Our target was a bacterial PIN domain-containing protein.

Target sequence: MGKKYLIDSNCIIDFCNGKLPAPARELFFAIEQPVISVITQIEVLGFEIAERKEEKLLNDFISIATILPLNLPVALKTIEIKKRARIKLPDAVIAATALHVNSILLTRNVSDFKHIAGLKLQNPWDL

Starting minibinder sequence: MRRRGLFEYFKGIFEEVERREKEEGLSEEEADRLIRRIMEKRGYSDRIIEDFIEYYRRVKRRQ

The predicted pose of the binder on its target:
Amino acid sequence: MGKKYLIDSNCIIDFCNGKLPAPARELFFAIEQPVISVITQIEVLGFEIAERKEEKLLNDFISIATILPLNLPVALKTIEIKKRARIKLPDAVIAATALHVNSILLTRNVSDFKHIAGLKLQNPWDL
Amino acid sequence: MRRRGLFEYFKGIFEEVERREKEEGLSEEEADRLIRRIMEKRGYSDRIIEDFIEYYRRVKRRQ
């Protein structure tokens, strides 16, 4: 496992709800160290909990993830992105985080991010 | 405290089952039952267990 993925909220929720196609599920089963933004942690745990029986899966995923903070370097990069692109603040933070740690952003909404220079993107539905 | 390692994620379950399958000569049915036992003990739903079994079989059959 050489590639580092930063995983967005929708991908996690879709995995937990059984919505991902098999290649994407295989990625989640194989990943050793998931990486997420603190924004993603908030979005997933704050109001989008899967069925009660899948709450364990969601909590386990978050518990093993490396959760990256919105620290000053990420905030400064977020500001640069917001100046150059029309993008919602949460998405800008997620993109800045992925750039900061040189990770591939795993997201279904590639179009929301494709204009951000240097950002590596992967749609889990295209795996 | 955040823990890191193979046994705290699905890859760890995969490798444990793979090890026992080789050491004990488990059939596919026996490996499936082992997966269910491990994942049920950890509190996973039947849906995610069946998805994982499908993943395990696909990977093993590709080898």

Every structure and binding outcome here is a computed prediction, with no affinity measurement behind it.

We began with R2F and R62K, which together were predicted to be harmless. Binder position 2, in a loop, made no steady contact as arginine or phenylalanine. On helix 3, Arg62 had formed a salt bridge with target Glu26, and lysine did not hold it, at no apparent net cost. The starting design remained the parent, our best so far.

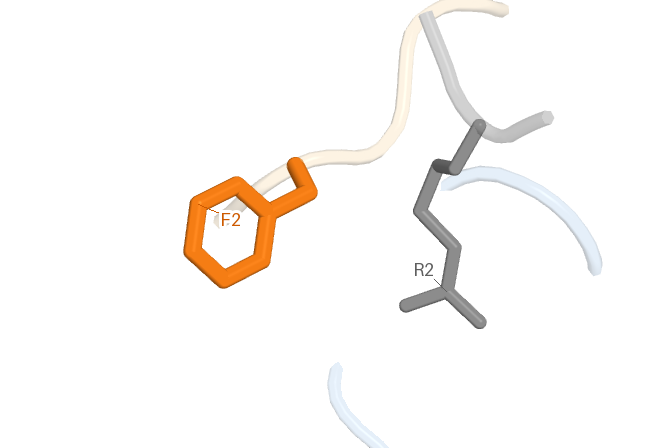
R2F, with the old binder laid onto the new pose and no target residue near enough to draw; close-ups show old side chains in gray, new ones in orange and target residues in blue. The close-ups each come from a single predicted structure, whose polar contacts are dashed; the description keeps to bonds found in a majority of the models.

The mutant with R47Q and R58K was a far poorer predicted binder. On helix 3, Arg47 had hydrogen-bonded to the target's Cys16 backbone, touched Gly18 and paired with the target's Glu54, while Arg58 had paired with Glu26. Weakening both charge pairs may have been too much, but the model could not place this mutant reliably, so we had no new contacts to inspect.

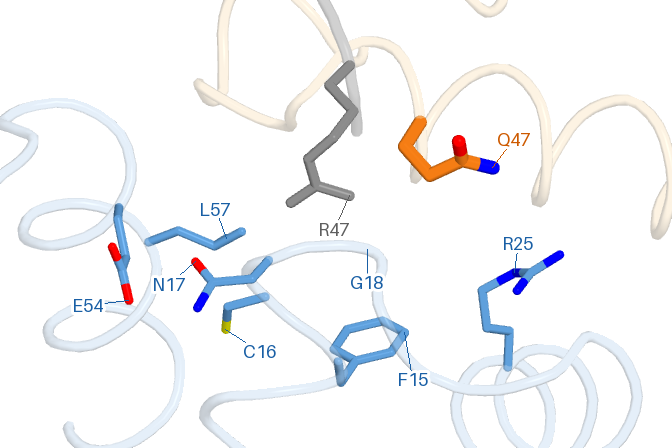
R47Q beside target Cys16, Gly18 and Glu54.

Combining D51R with Y55F sharply decreased predicted affinity. In the parent, these helix 3 residues both lay against target Phe29, with Asp51 also beside Arg25 and Tyr55 beside Glu26. No trustworthy pose emerged. Putting a positive charge next to Arg25 was a plausible cause, though the loss of the tyrosine hydroxyl could also have mattered.

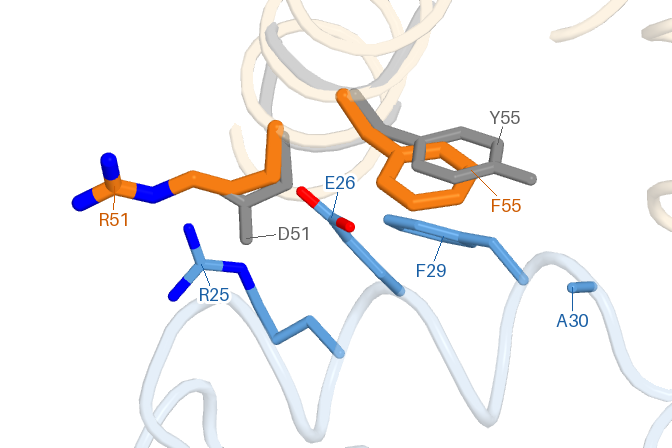
D51R and Y55F laid onto the parent's pose, near target Arg25, Glu26 and Phe29.

Next came Y9F and D51Q, and this mutant ranked better. On helix 1, Tyr9 had rested on target Phe61 and Ile64; without the hydroxyl, Phe9 also reached Leu57 and Asp60 in this largely hydrophobic patch. The longer, neutral Gln51 kept its contacts with Arg25 and Phe29 and extended to Gly18, hydrogen-bonding to its backbone. Either change could have helped, even as binder Arg47 lost its bonds to target Cys16 and Glu54. This became the parent.

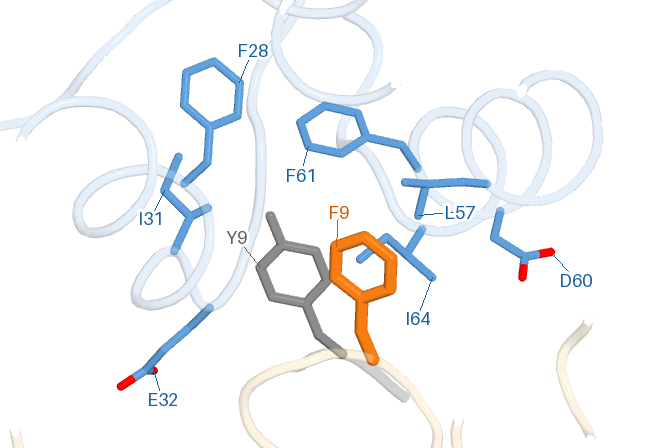
Y9F among target Leu57, Asp60, Phe61 and Ile64.

With R47K and Q51F, the design was much less likely to bind, by the model. Both original side chains had touched target Gly18, and their replacements left the binding position uncertain. Phenylalanine cannot make the side-chain hydrogen bond that Gln51 had offered, and its ring may have been too bulky there, but this pair did not separate the two effects.

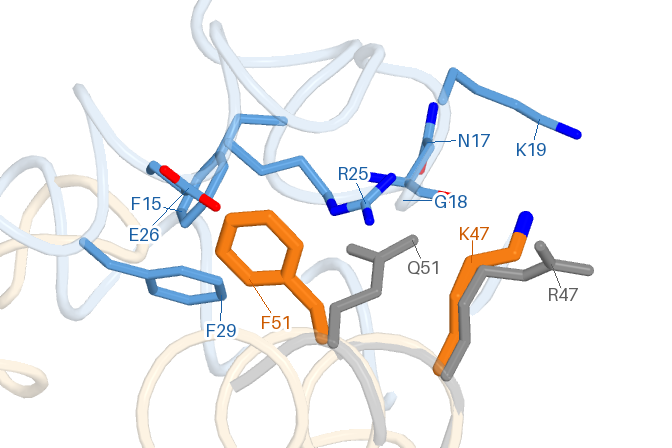
R47K and Q51F laid onto the parent's pose, near target Gly18, Arg25 and Phe29.

I48Y together with Y55K was predicted to be very harmful. Ile48, on helix 3, had nestled against target Phe15, Phe29 and Leu57, and Tyr55 had covered Glu26 and Phe29. The model found no convincing arrangement for the mutant. Tyrosine may have crowded the isoleucine's hydrophobic site, while lysine, though opposite in charge to Glu26, offered Phe29 no ring.

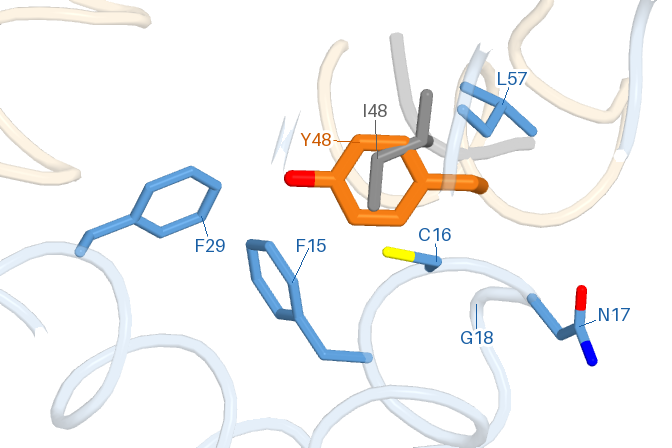
I48Y beside target Phe15, Phe29 and Leu57.

On helix 1, the pair F10V and K11Q ranked far worse than the parent. Phe10 had shared the target's Phe15, Phe29 and Leu57 patch with Ile48, and Lys11 had made a salt bridge with target Glu32. Valine would fill less of that space and glutamine carries no charge, so either edit might explain why no dependable pose remained.

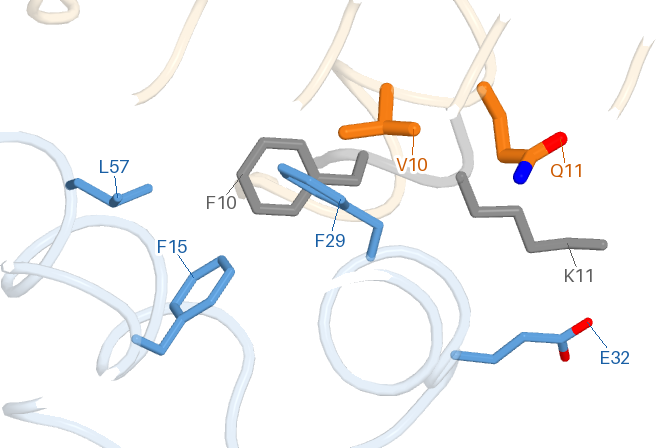
F10V and K11Q with target Phe15, Phe29, Glu32 and Leu57.

Predicted affinity decreased steeply with K11Y and Q51T. Tyrosine could not replace Lys11's charge pairing with target Glu32, and threonine was probably too short to reach the target's Gly18 backbone as Gln51 had. With the complex too uncertain to read, both explanations remained inferences.

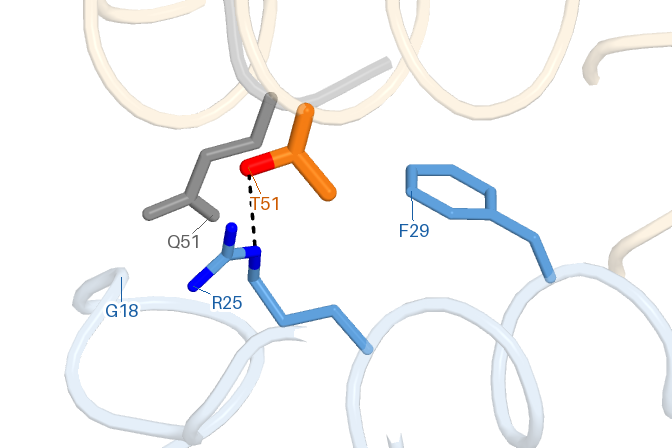
Q51T near target Gly18, Arg25 and Phe29.

The mutant carrying F10Y and R58K was a much poorer predicted binder. Phe10 had sat against target Phe15, Phe29 and Leu57, where an added hydroxyl might be buried without a partner. Arg58 had lain against target Glu26 in a salt bridge, and lysine keeps the charge but has fewer hydrogen-bonding options. However modest the edits looked, the model could not settle on a pose.

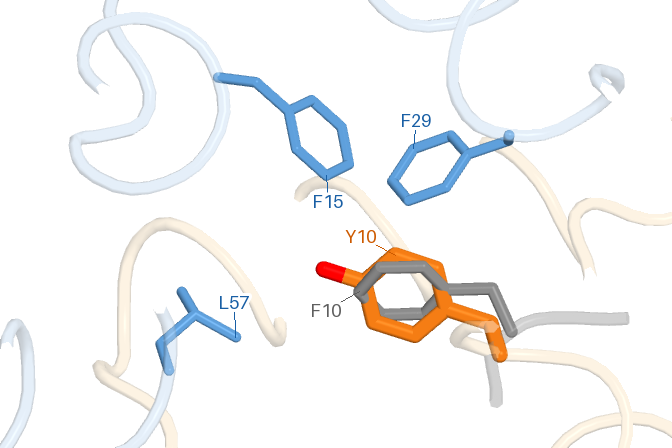
F10Y facing target Phe15, Phe29 and Leu57.

R42Y with R58H also ranked far worse. On helix 2, Arg42 had hydrogen-bonded to target Lys56 through its backbone, which tyrosine could in principle do too. Histidine, short and mostly neutral, seemed a weak substitute in Arg58's salt bridge with target Glu26. That made position 58 a suspect, though there was no reliable structure to check.

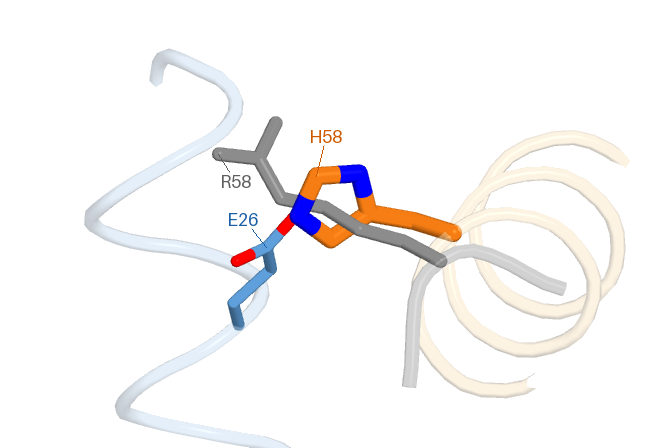
R58H beside target Glu26.

F9L and Q51D left predicted affinity about the same. Leu9 still touched target Asp60, Phe61 and Ile64, but no longer Leu57. Asp51 gave up Gly18, stayed against Arg25 and Phe29, and formed a salt bridge with Arg25. The new charge pair may have offset the losses, or both positions may simply have tolerated these alternatives. The parent kept Phe9 and Gln51.

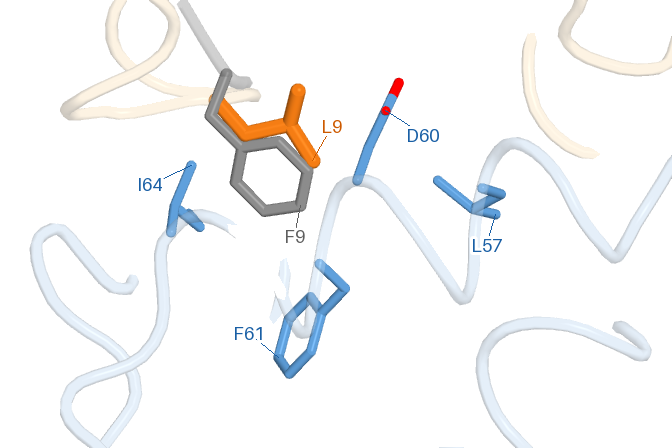
F9L with target Leu57, Asp60, Phe61 and Ile64.

S45D plus F52I made binding far less likely, by the model. Ser45, in the loop before helix 3, had no steady target contact in this parent, whereas Phe52, on that helix, leaned on target Phe29. The mutant could not be positioned with confidence. Losing the aromatic ring may have hurt, as might adding a charge to the loop.

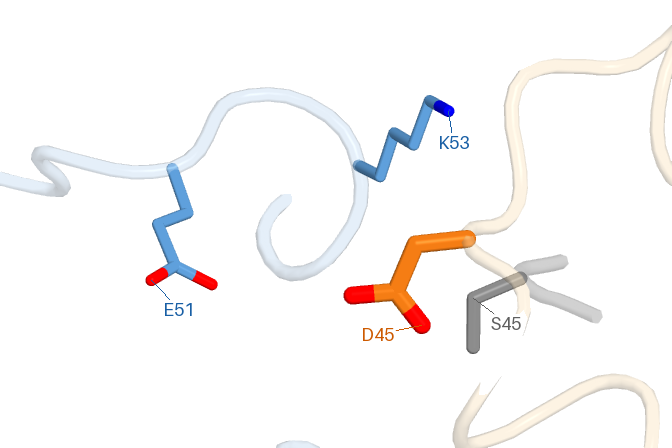
S45D near target Glu51 and Lys53.

The edits R47T and F52E were predicted to be strongly harmful together. Threonine shortened the side chain that had reached target Gly18, and glutamate put a negative charge where Phe52 had met target Phe29. A carboxylate is a poor match for a hydrophobic ring, though without a credible pose we could not assign the blame.

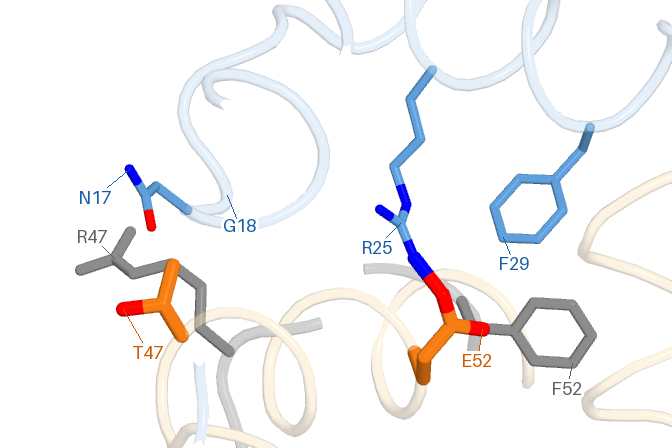
R47T and F52E near target Gly18, Arg25 and Phe29.

F52Y with E54D gave a better predicted binder. Tyr52 kept an aromatic ring on target Phe29, and the binder's Asp54, also on helix 3, kept the salt bridge that its glutamate had made with target Arg25. Those unchanged partners did not explain the gain. On helix 1, however, Leu6 took over target Leu57, Asp60 and Phe61 from Phe9, suggesting that the binder had settled a little differently. Both edits went into the new parent.

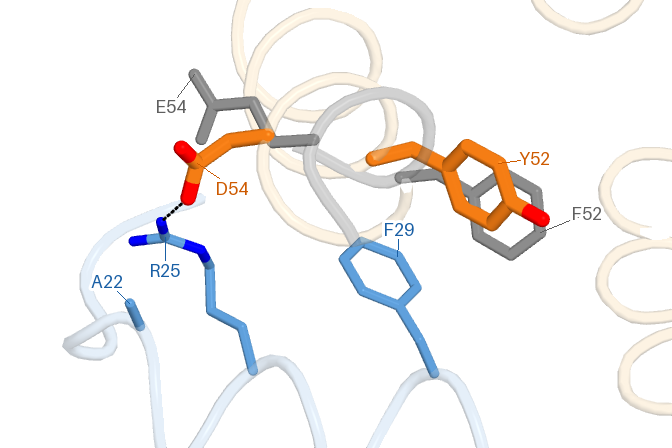
F52Y and E54D with target Ala22, Arg25 and Phe29.

Introducing L6F and R47Q decreased predicted affinity. Phe6 retained the leucine's contacts with target Leu57, Asp60, Phe61 and Ile64, and added Phe15 and Phe28, while binder Phe10 gained Leu57. Gln47 preserved a hydrogen bond that Arg47 now made to the target's Asn17 backbone, but lost Gly18, and binder Gln51 came off Phe29. Perhaps the larger ring nudged the binder out of place; in any case, extra hydrophobic contact did not make this pair an improvement.

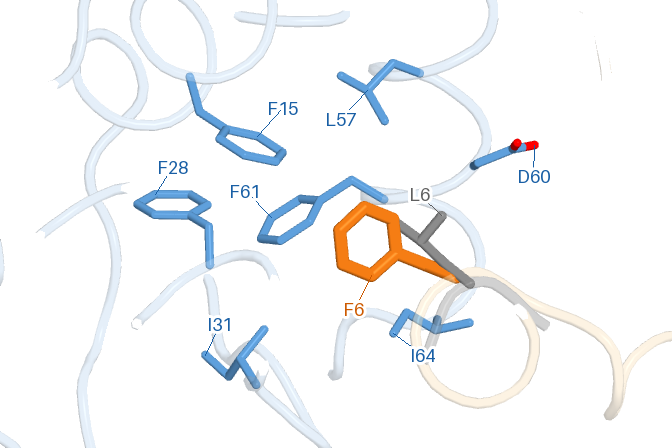
L6F among target Phe15, Phe28, Leu57, Phe61 and Ile64.

The mutant with R42K and R47K ranked better. Arg42 had by now formed a salt bridge with target Asp60 while lying near the like-charged Lys56; Lys42 lost the bridge and stayed near Lys56. Lys47 still touched target Gly18 but dropped the hydrogen bond to Asn17. These contacts did not account for the improvement. The result did suggest that Q51F had been the main trouble in its earlier pairing with R47K, although the parent had changed since then. Both lysines were kept.

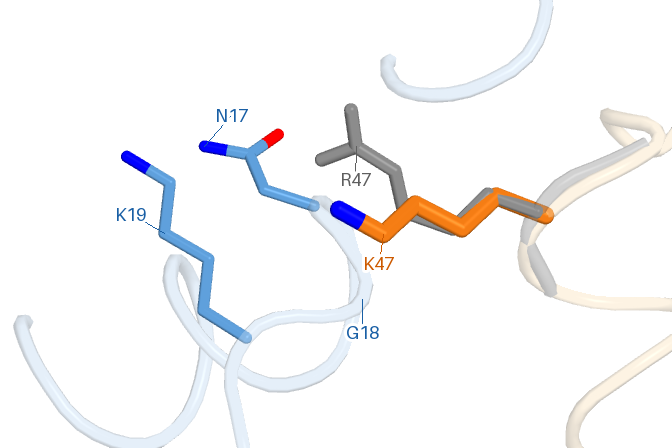
R47K near target Asn17, Gly18 and Lys19.

That mutant was the best design overall. It carried Y9F, R42K, R47K, D51Q, F52Y and E54D, had a confidently modelled interface, and was a far better predicted binder than the starting design.

Final sequence: MRRRGLFEFFKGIFEEVERREKEEGLSEEEADRLIRRIMEKKGYSDKIIEQYIDYYRRVKRRQ

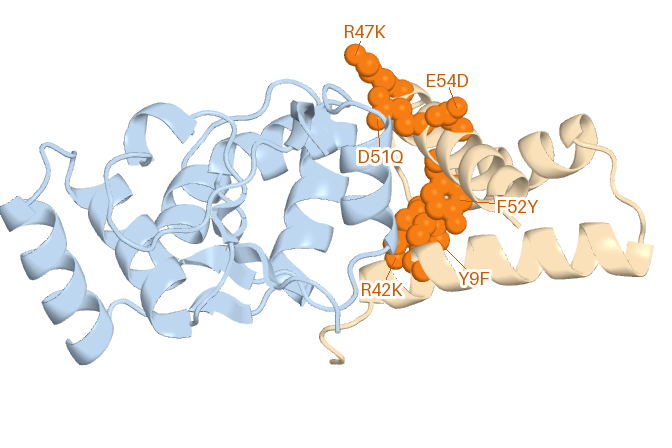
The final complex, with the target in pale blue, the binder in pale orange and the side chains that differ from the start as orange spheres.

So what did this target want? Because the edits came in pairs, the lessons for single positions are tentative. Above all, the predictions favored hydrophobic cover for target Phe29, supplied by binder Phe10, Ile48, a phenylalanine or tyrosine at 52, and Tyr55. They also favored cover for the target's Leu57, Phe61 and Ile64, provided in the end by Leu6, with binder Tyr44 alongside touching Leu57 and hydrogen-bonding to Asp60.

Around that core, the predictions favored matching polar groups: glutamine at binder position 51 for the target's Gly18 backbone, or aspartate there for Arg25; an acidic residue at 54, also for Arg25; and arginine or lysine at 47 against Gly18. Binder Arg58 seemed worth keeping, since every mutant that replaced it fared badly, although it ended up against target Ala22, near the like-charged Arg25, with the seemingly more replaceable Arg62 serving Glu26.

The changes to avoid, as far as the predictions could tell, were removing the ring at binder position 52, altering Phe10 or Tyr55, enlarging Leu6 or Ile48, and placing arginine, phenylalanine or threonine at 51. What they favored was small adjustments that preserved the hydrophobic core and its polar rim.